# Tuning a minibinder against a porin family protein

Our target is a porin family protein from Gammaproteobacteria.

Target sequence: MKLIKYMLITISLLPMSSLASSSVLDLEKENEELKKECIDGKCSKEKLSKIEENNRSISSVVDRFKFGVAIGYEHYKDSFINEAQIVGSDRIVRISDRQDYKPSIWLETHYIWDGIGEDLGFTHSAPGFYVGARLLGPDSDVFQAFSLGLMWSFKRSALSTPKPEGSIADSINIGVGPVWHRTRVLADGIREGEALPARYDDIQFDEEDEISWMLMVSVGF

Starting minibinder: ESQQERVDRQFMRDLNDLVRRAKEEGMSELAIAAEFADILYDYRQQSPGARAADILERFRRALEANQ

Structure prediction before any mutation:
Amino acid sequence: MKLIKYMLITISLLPMSSLASSSVLDLEKENEELKKECIDGKCSKEKLSKIEENNRSISSVVDRFKFGVAIGYEHYKDSFINEAQIVGSDRIVRISDRQDYKPSIWLETHYIWDGIGEDLGFTHSAPGFYVGARLLGPDSDVFQAFSLGLMWSFKRSALSTPKPEGSIADSINIGVGPVWHRTRVLADGIREGEALPARYDDIQFDEEDEISWMLMVSVGF
Amino acid sequence: ESQQERVDRQFMRDLNDLVRRAKEEGMSELAIAAEFADILYDYRQQSPGARAADILERFRRALEANQ
Repeated sequence: MKLIKYMLITISLLPMSSLASSSVLDLEKENEELKKECIDGKCSKEKLSKIEENNRSISSVVDRFKFGVAIGYEHYKDSFINEAQIVGSDRIVRISDRQDYKPSIWLETHYIWDGIGEDLGFTHSAPGFYVGARLLGPDSDVFQAFSLGLMWSFKRSALSTPKPEGSIADSINIGVGPVWHRTRVLADGIREGEALPARYDDIQFDEEDEISWMLMVSVGF
Repeated sequence: ESQQERVDRQFMRDLNDLVRRAKEEGMSELAIAAEFADILYDYRQQSPGARAADILERFRRALEANQ
């Protein structure tokens, strides 16, 4: 579980760093070598031109990785158990509240294949993929769930309304993909419709890893 | 356990504490998400080298402001 948590953080932050792309890393390395060849902090026009060209190429790649804040509509494979109780003198376990889905808030990063959109005849939208982590949802802690999926991005240029002052929104995106998360189940030996095992004083819950599905809508920036 | 692993664990604890306190002080979930969006947007606008250095400094400042 700790490894999965660190993977989620790393994956969610990876596109925010140029270290995620080997070609970007190669260009940054070249720039550092070129700077070492400068005399007293001054570089020749040729070296400065090459550094500027490399920076433009790096910016072109980095600008394709964008971020978004999403509302996710998660459909759980197994119902999430919110509440259970003991009923009667026989101490029979009853699940009193369970949930098949829950809206949640996600942070995501995405890459948009503008070329594929253009090849399909779209000028204001394109397909892409996202990697996301749940920010706010059923878990008390952030980033306890992650998702990797496909999306369709509708760029701001497809919207005819002016961009509100101070807004950073550049797109609206619709995505779908699996969600790796934990669900809440009854503790070992506790079953609905049966007496609570004597080793328990009250209903206890466990968490289990689960793969569910999500439809998400994000505002990209 | 490496030093990076210790820093990462401390970062996650501090982040969860910050989000918890924001909820306790009445920030809506949308407001919390908007603050994260602003941080990520500002991060995206920086040079690659500045981005790496700035992640730790931004989160360090946020944690210190809550002490």

Every structure and every effect on binding here is a computed prediction, and none has been measured.

## 1. I32T and L40F

We begin in the binder's second helix with I32T and L40F. Our parent, meaning the best design so far, is the starting sequence, which has no reliable placement on the target and so no contacts to inspect. With these replacements, predicted binding goes down. The variant also fails to settle, so the structures offer no explanation.

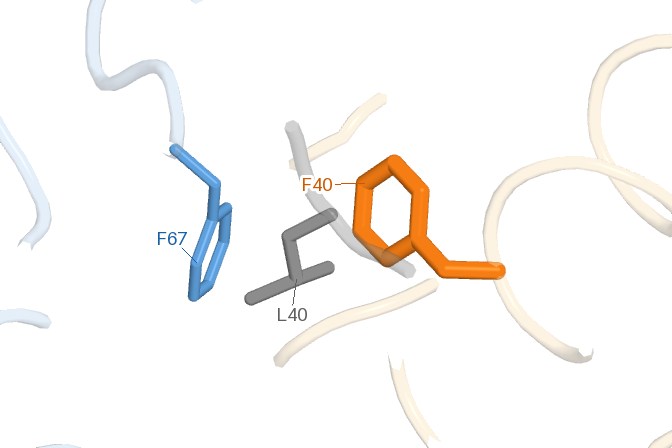
L40F near target F67, with the old binder laid onto the new pose; close-ups show the old side chain in gray, the new in orange and target residues in blue. Only one of the repeated predictions is pictured each time, with dashes for its possible hydrogen bonds; the description keeps to bonds found in a majority of the models.

## 2. I55Q and F59I

Next come I55Q and F59I in the binder's third helix, again with no trustworthy contacts beforehand. For predicted binding, the pair is beneficial, and this variant becomes the parent. We now have a defined pose, yet neither new residue steadily touches the target. Perhaps shedding hydrophobic bulk changes how the helix sits, but the contacts cannot tell us.

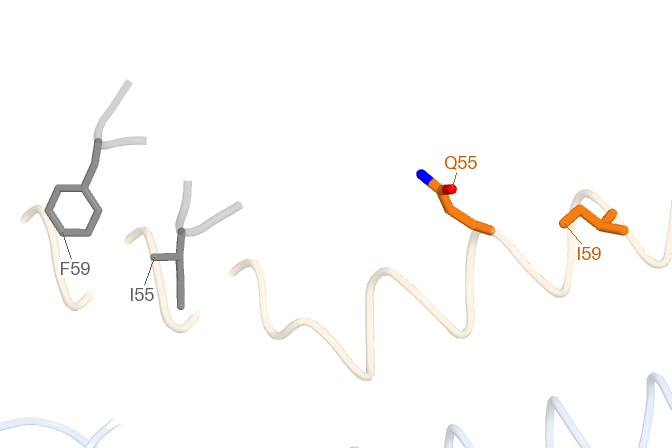
F59I and I55Q, with the old binder laid onto the new pose and no target residue close enough to draw.

## 3. L40F and Y43N

Now we combine L40F with Y43N. Binder L40 rests against target F67, L107 and F221, and binder Y43 also leans on F67. Introducing both is expected to lower binding sharply. The pose becomes uncertain. Losing the tyrosine ring may cost useful packing, though we cannot separate the two replacements.

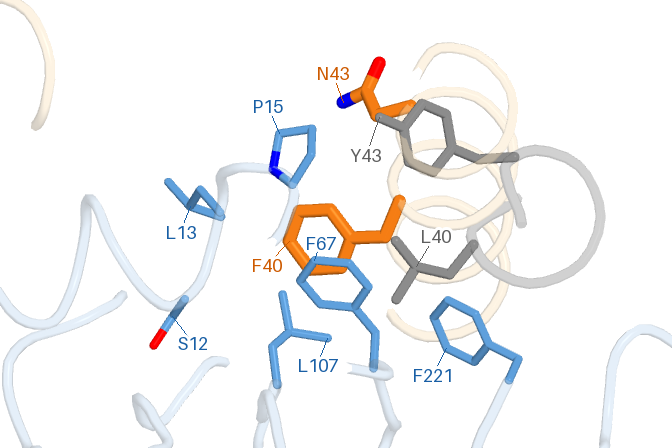
L40F and Y43N with target F67, L107 and F221.

## 4. E29L and R44L

E29L and R44L each exchange a charge in the second helix for leucine. Binder E29 lies against target L136, while binder R44 hydrogen-bonds to the backbone of target D63 and touches K66 and F67. The resulting binder is predicted to grip far less firmly than the parent. No clear placement survives, possibly in part because leucine cannot supply that hydrogen bond.

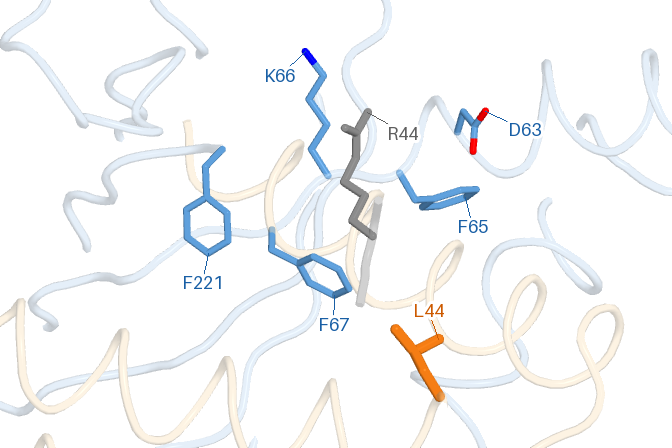
R44L laid onto the parent's pose, near target D63, K66 and F67.

## 5. M12L and L63W

M12L and L63W sit toward opposite ends of the binder chain. M12, in the first helix, meets target F143, and L63, in the third, meets target C43 and L48. For this binder, the pair hinders predicted binding. We lose the defined pose. Tryptophan may be too bulky, or branched leucine may fit less well than flexible methionine.

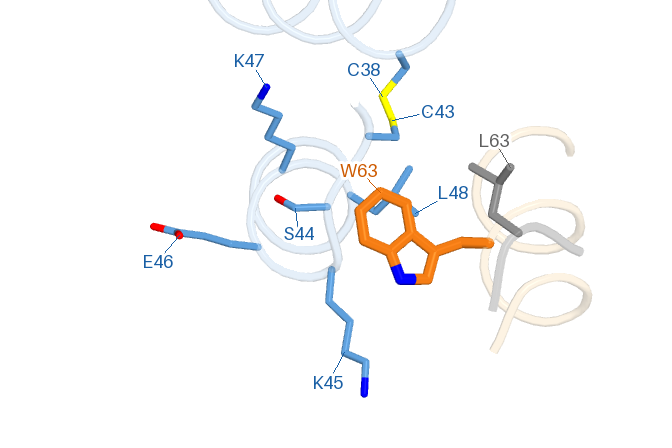
L63W laid onto the parent's pose, near target C43 and L48.

## 6. Y43N and R44Q

Y43N and R44Q put neutral amides at neighbouring binder positions. Both original residues touch target F67, and the arginine also bonds to the backbone of target D63. With these applied, modelled binding is reduced. The variant has no dependable placement, and a plausible reading is that the shorter polar side chains cover target F67 poorly.

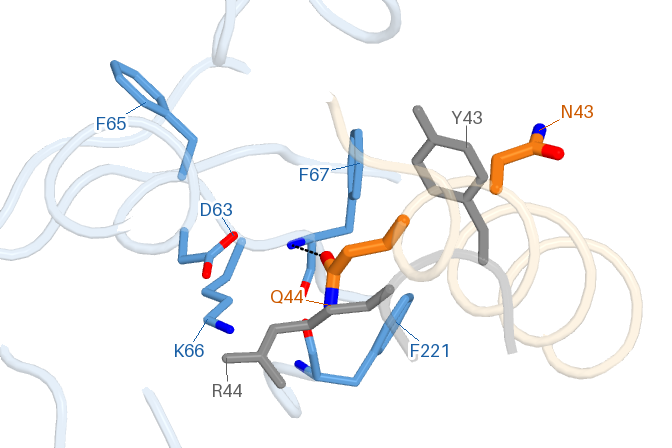
R44Q and Y43N with target D63, K66, F67 and F221.

## 7. N16V and Y41I

Consider N16V and Y41I. Binder N16, in the first helix, touches target D141 and hydrogen-bonds to the backbone of V142. Binder Y41, in the second, rests on target I168 and F221. Predicted binding falls far below the parent's, and the pose is unresolved. Valine has no side-chain hydrogen bond to offer and isoleucine has no ring, so either loss could matter.

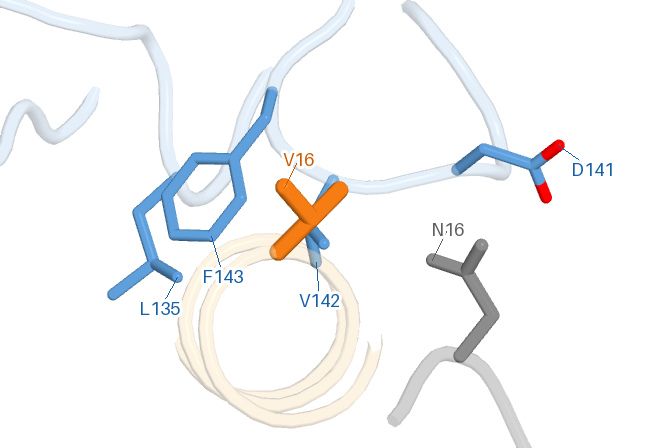
N16V laid onto the parent's pose, near target D141, V142 and F143.

## 8. N16H and R60K

N16H revisits the asparagine beside target D141 and V142, while R60K changes a third-helix residue with no consistent target partner. As far as computed binding goes, the combination is detrimental. We get no reliable new contacts. Histidine may fit this loop less well in the parent's pose, although an indirect effect of R60K remains possible.

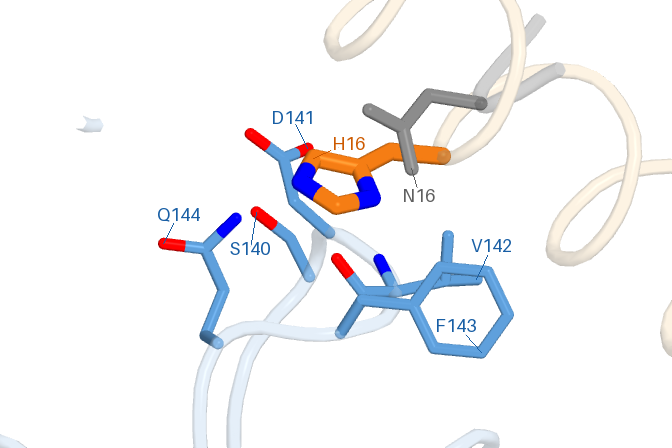
N16H laid onto the parent's pose, beside target residues S140 through Q144.

## 9. R44Y and A53Q

Here we have R44Y and A53Q. Binder R44 reaches target D63, K66 and F67, whereas binder A53, in the third helix, only grazes target N55. Introducing the pair is predicted to lower binding greatly. The binder no longer docks convincingly. A rigid, neutral ring may be a poor substitute for a flexible, charged arm.

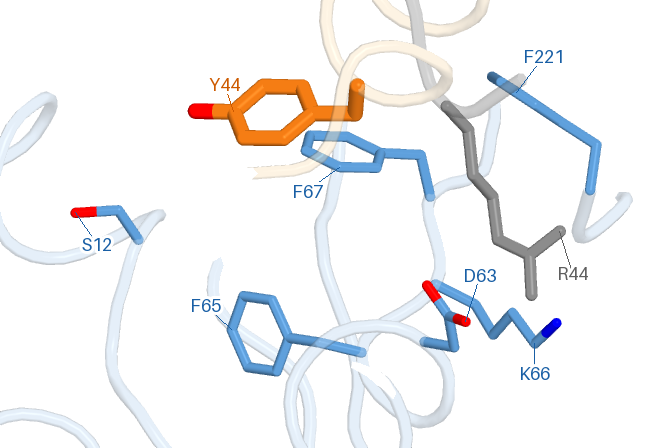
R44Y with target D63, K66, F67 and F221.

## 10. G49A and A65E

G49A and A65E both lie in the binder's third helix. G49 just brushes target S59, and A65 has no regular contact. This variant is predicted to grip about as firmly as the parent, which we keep. The new alanine lightly touches target I58 and S59 and the glutamate finds no steady partner, so both probably contribute little.

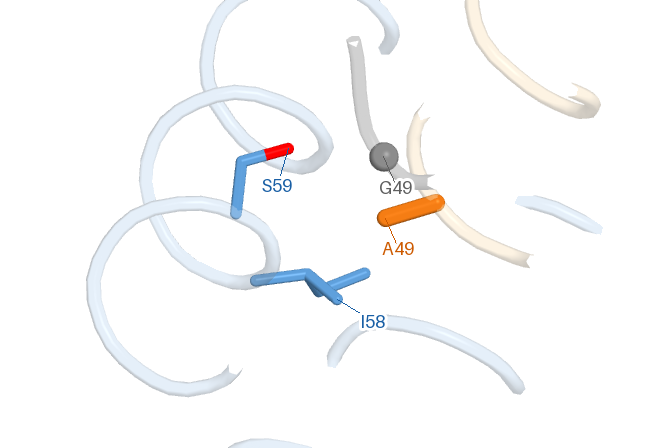
G49A beside target I58 and S59.

## 11. F36V and Y41L

F36V and Y41L remove two rings from the binder's second helix. F36 sits against target L107 and L135, and Y41 against target I168 and F221. The pair severely hinders predicted binding, leaving no trustworthy pose. Both variants that replace Y41 fare badly, which suggests that its ring matters, though neither isolates it.

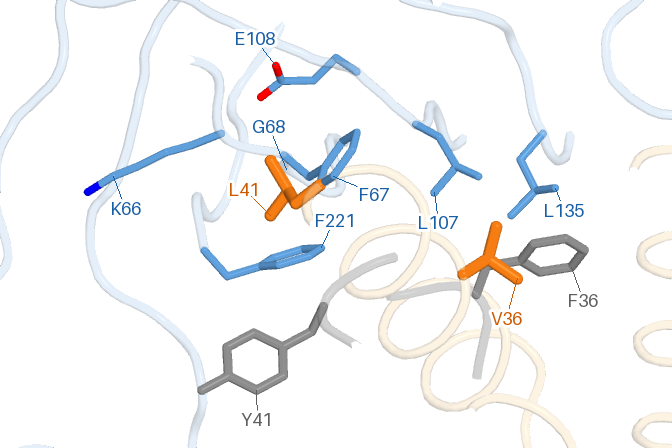
Y41L and F36V laid onto the parent's pose, near target F67, L107, L135 and F221.

## 12. D8F and R44K

Now take D8F and R44K. Binder D8, in the first helix, has no steady partner. Binder R44 bonds to the backbone of target D63 and lies against F67 and the similarly charged K66. With both applied, predicted binding is enhanced, and we have a new parent.

Binder F8 reaches target Y6. Binder K44, still near target K66, lies against F67 and F221 and hydrogen-bonds to the F221 backbone. Lysine offers a hydrocarbon stem for the rings and a donor at its tip, but the gain could come from either replacement.

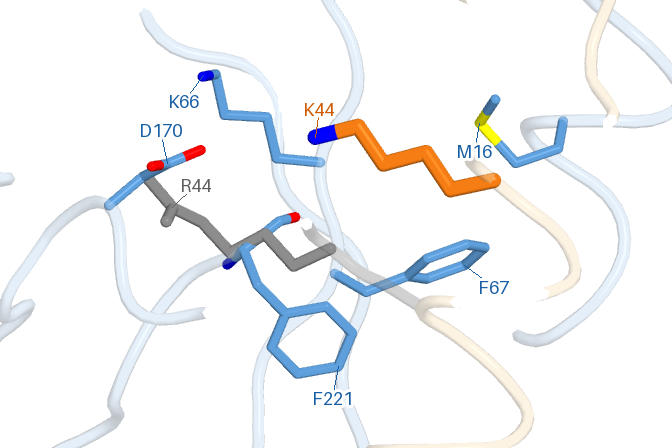
R44K with target K66, F67 and F221, the old binder laid onto the new pose.

## 13. I32G and R51K

Our next pair is I32G and R51K. Binder I32 rests on target L136, and binder R51, in the third helix, forms a salt bridge with target E28. Computed binding drops steeply against the parent, and the placement becomes unreliable. Glycine removes a hydrophobic contact and may loosen the helix, while lysine keeps the charge but may lack arginine's reach.

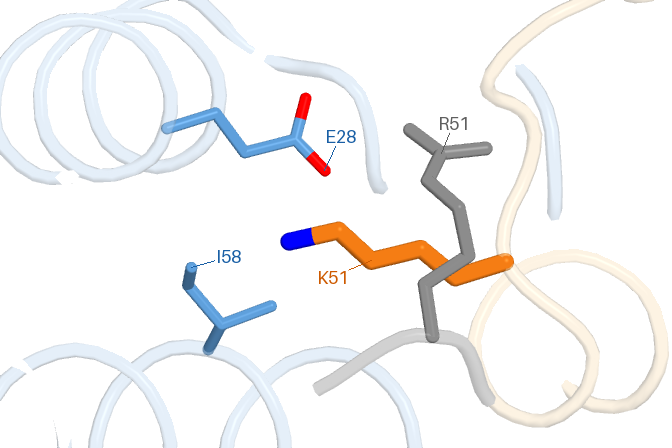
R51K laid onto the parent's pose, near target E28 and I58.

## 14. L15V and L56I

L15V and L56I keep both positions hydrophobic. Binder L15 lies against target V142 and F143, and binder L56 against target E52. For modelled binding, these replacements are detrimental.

The pose shifts: V15 only skims target L135, V142 and F143, and I56 meets target N55 and R56. Binder V19 and I32 gain packing, but binder N16 loses its hold on target D141 and V142, and binder E29 leaves target L136. The gains apparently fail to cover the losses.

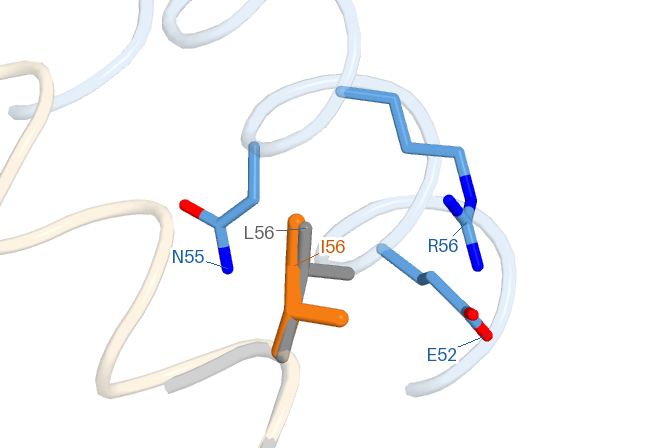
L56I with target E52, N55 and R56.

## 15. F36A and L40F

F36A and L40F together move a ring one turn along the binder's second helix. In the parent, F36 touches target L107 and L135, and L40 touches target F67, L107 and F221. Introducing them is predicted to raise binding greatly, and this variant becomes the parent.

In a shifted pose, A36 sits on target V69, and F40 nestles among target F67, G68, L107 and F221. Binder F11 and L15 now reach target L107, with L15 also trading target V142 for L135, while binder N16 gives up its hydrogen bond.

Recall that L40F accompanies losses in variants 1 and 3, both of which keep F36. Alanine may make room for the new ring, though those variants differ in other ways too.

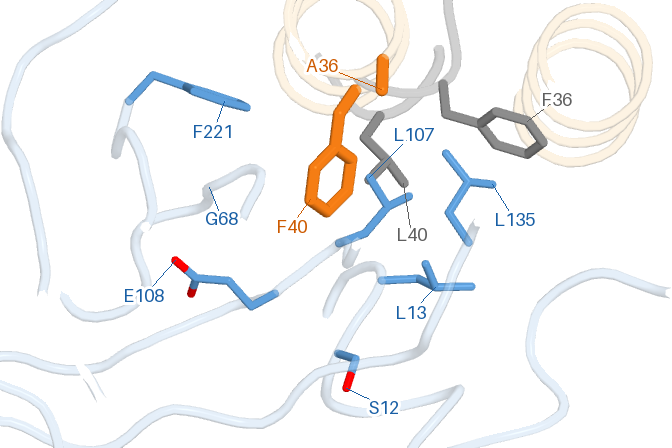
L40F and F36A with target G68, L107, L135 and F221.

## 16. A33E and K44F

We stay in the second helix for A33E and K44F. Binder A33 grazes target V69, and binder K44 lies on target F67 and F221, bonding to the latter's backbone. This variant is expected to grip much less firmly than the parent. Its pose is uncertain. Glutamate may bring charge too near a hydrophobic strand, and phenylalanine cannot make lysine's hydrogen bond.

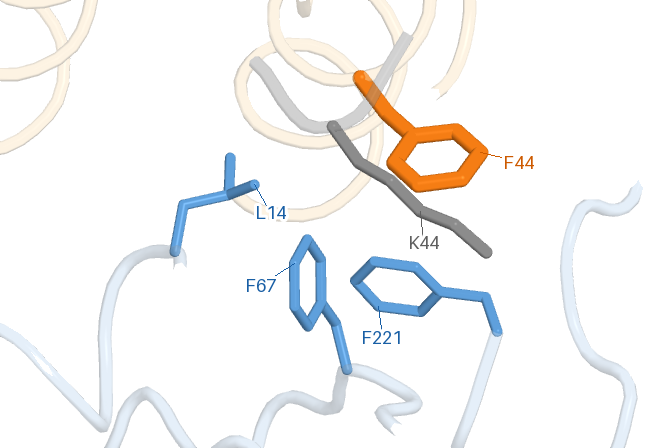
K44F laid onto the parent's pose, near target L14, F67 and F221.

## 17. P48E and Q55D

P48E and Q55D add acids to the third helix. Binder P48 rests on target V24 and E28, and binder Q55 by now touches and hydrogen-bonds to target N55. For this binder, the pair strongly hinders predicted binding. No convincing placement remains. Repulsion is a reasonable suspect, since this part of the target already presents E28 and E52.

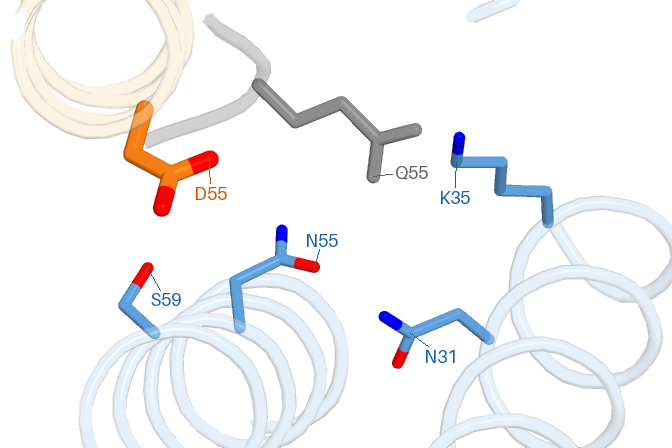
Q55D laid onto the parent's pose, near target N31, K35, N55 and S59.

## 18. N16D and A33V

N16D and A33V alter light contacts: binder N16 now only brushes target D141 and V142, as binder A33 does target V69. With both applied, predicted binding is roughly maintained, and the parent stays. D16 skims target V142, while V33 settles against target V69 and I71. The added packing may be minor, or the new charge may offset it.

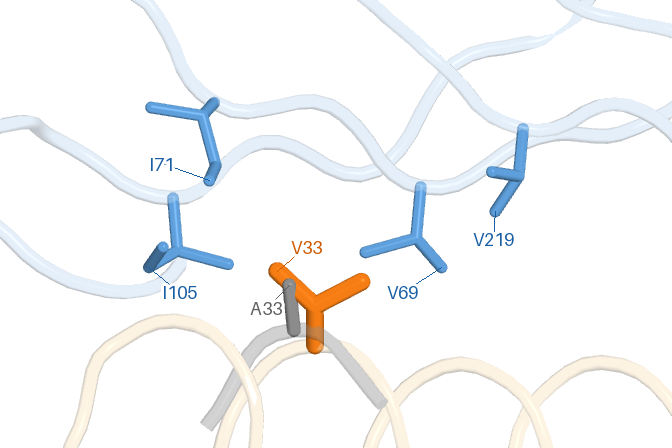
A33V with target V69, I71, I105 and V219.

## What this target wants from a binder

The best design is variant 15, carrying D8F, F36A, L40F, R44K, I55Q and F59I. It is predicted to bind far better than the start, with moderate confidence in the modelled interface.

Final sequence: ESQQERVFRQFMRDLNDLVRRAKEEGMSELAIAAEAADIFYDYKQQSPGARAADQLERIRRALEANQ

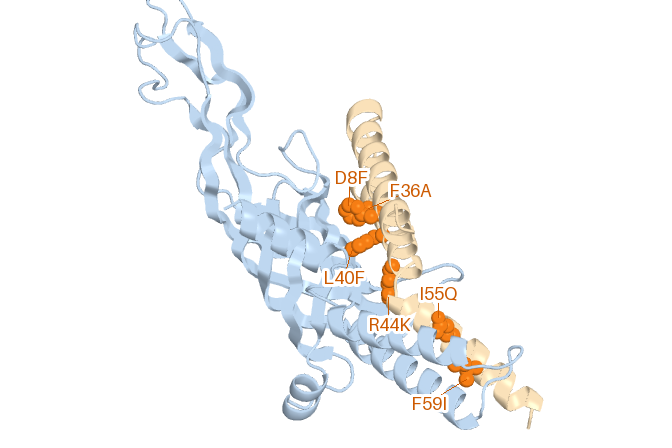
The whole final complex, with the target pale blue, the binder pale orange and side chains that differ from the start as orange spheres.

Because replacements come in pairs, our lessons about single positions are inferences. The predictions favor a well-fitted hydrophobic face against the target's strands. On the binder's second helix, that means small A36 over target V69, together with aromatic F40 among target F67, L107 and F221. They also favor keeping binder Y41 against target I168 and F221, and binder I32 against target I105 and L136. Position 44 appears to want a flexible, positive hydrogen-bond donor such as lysine.

The binder's first helix extends this face, with F11, M12, L15 and V19 covering target L107, L135, V142 and F143, and F8 now on target L13. Its third helix meets more polar ground, where the favored design pairs R51 with target E28 and Q55 with target N55, supported by packing from binder P48 and L56.

The predictions discourage adding acids at binder positions 48 and 55, removing the rings at 41 and 43, shrinking 15 or 32, and making 44 neutral. They favor bulk where it fits, with a ring at 40 accompanied by a small side chain at 36.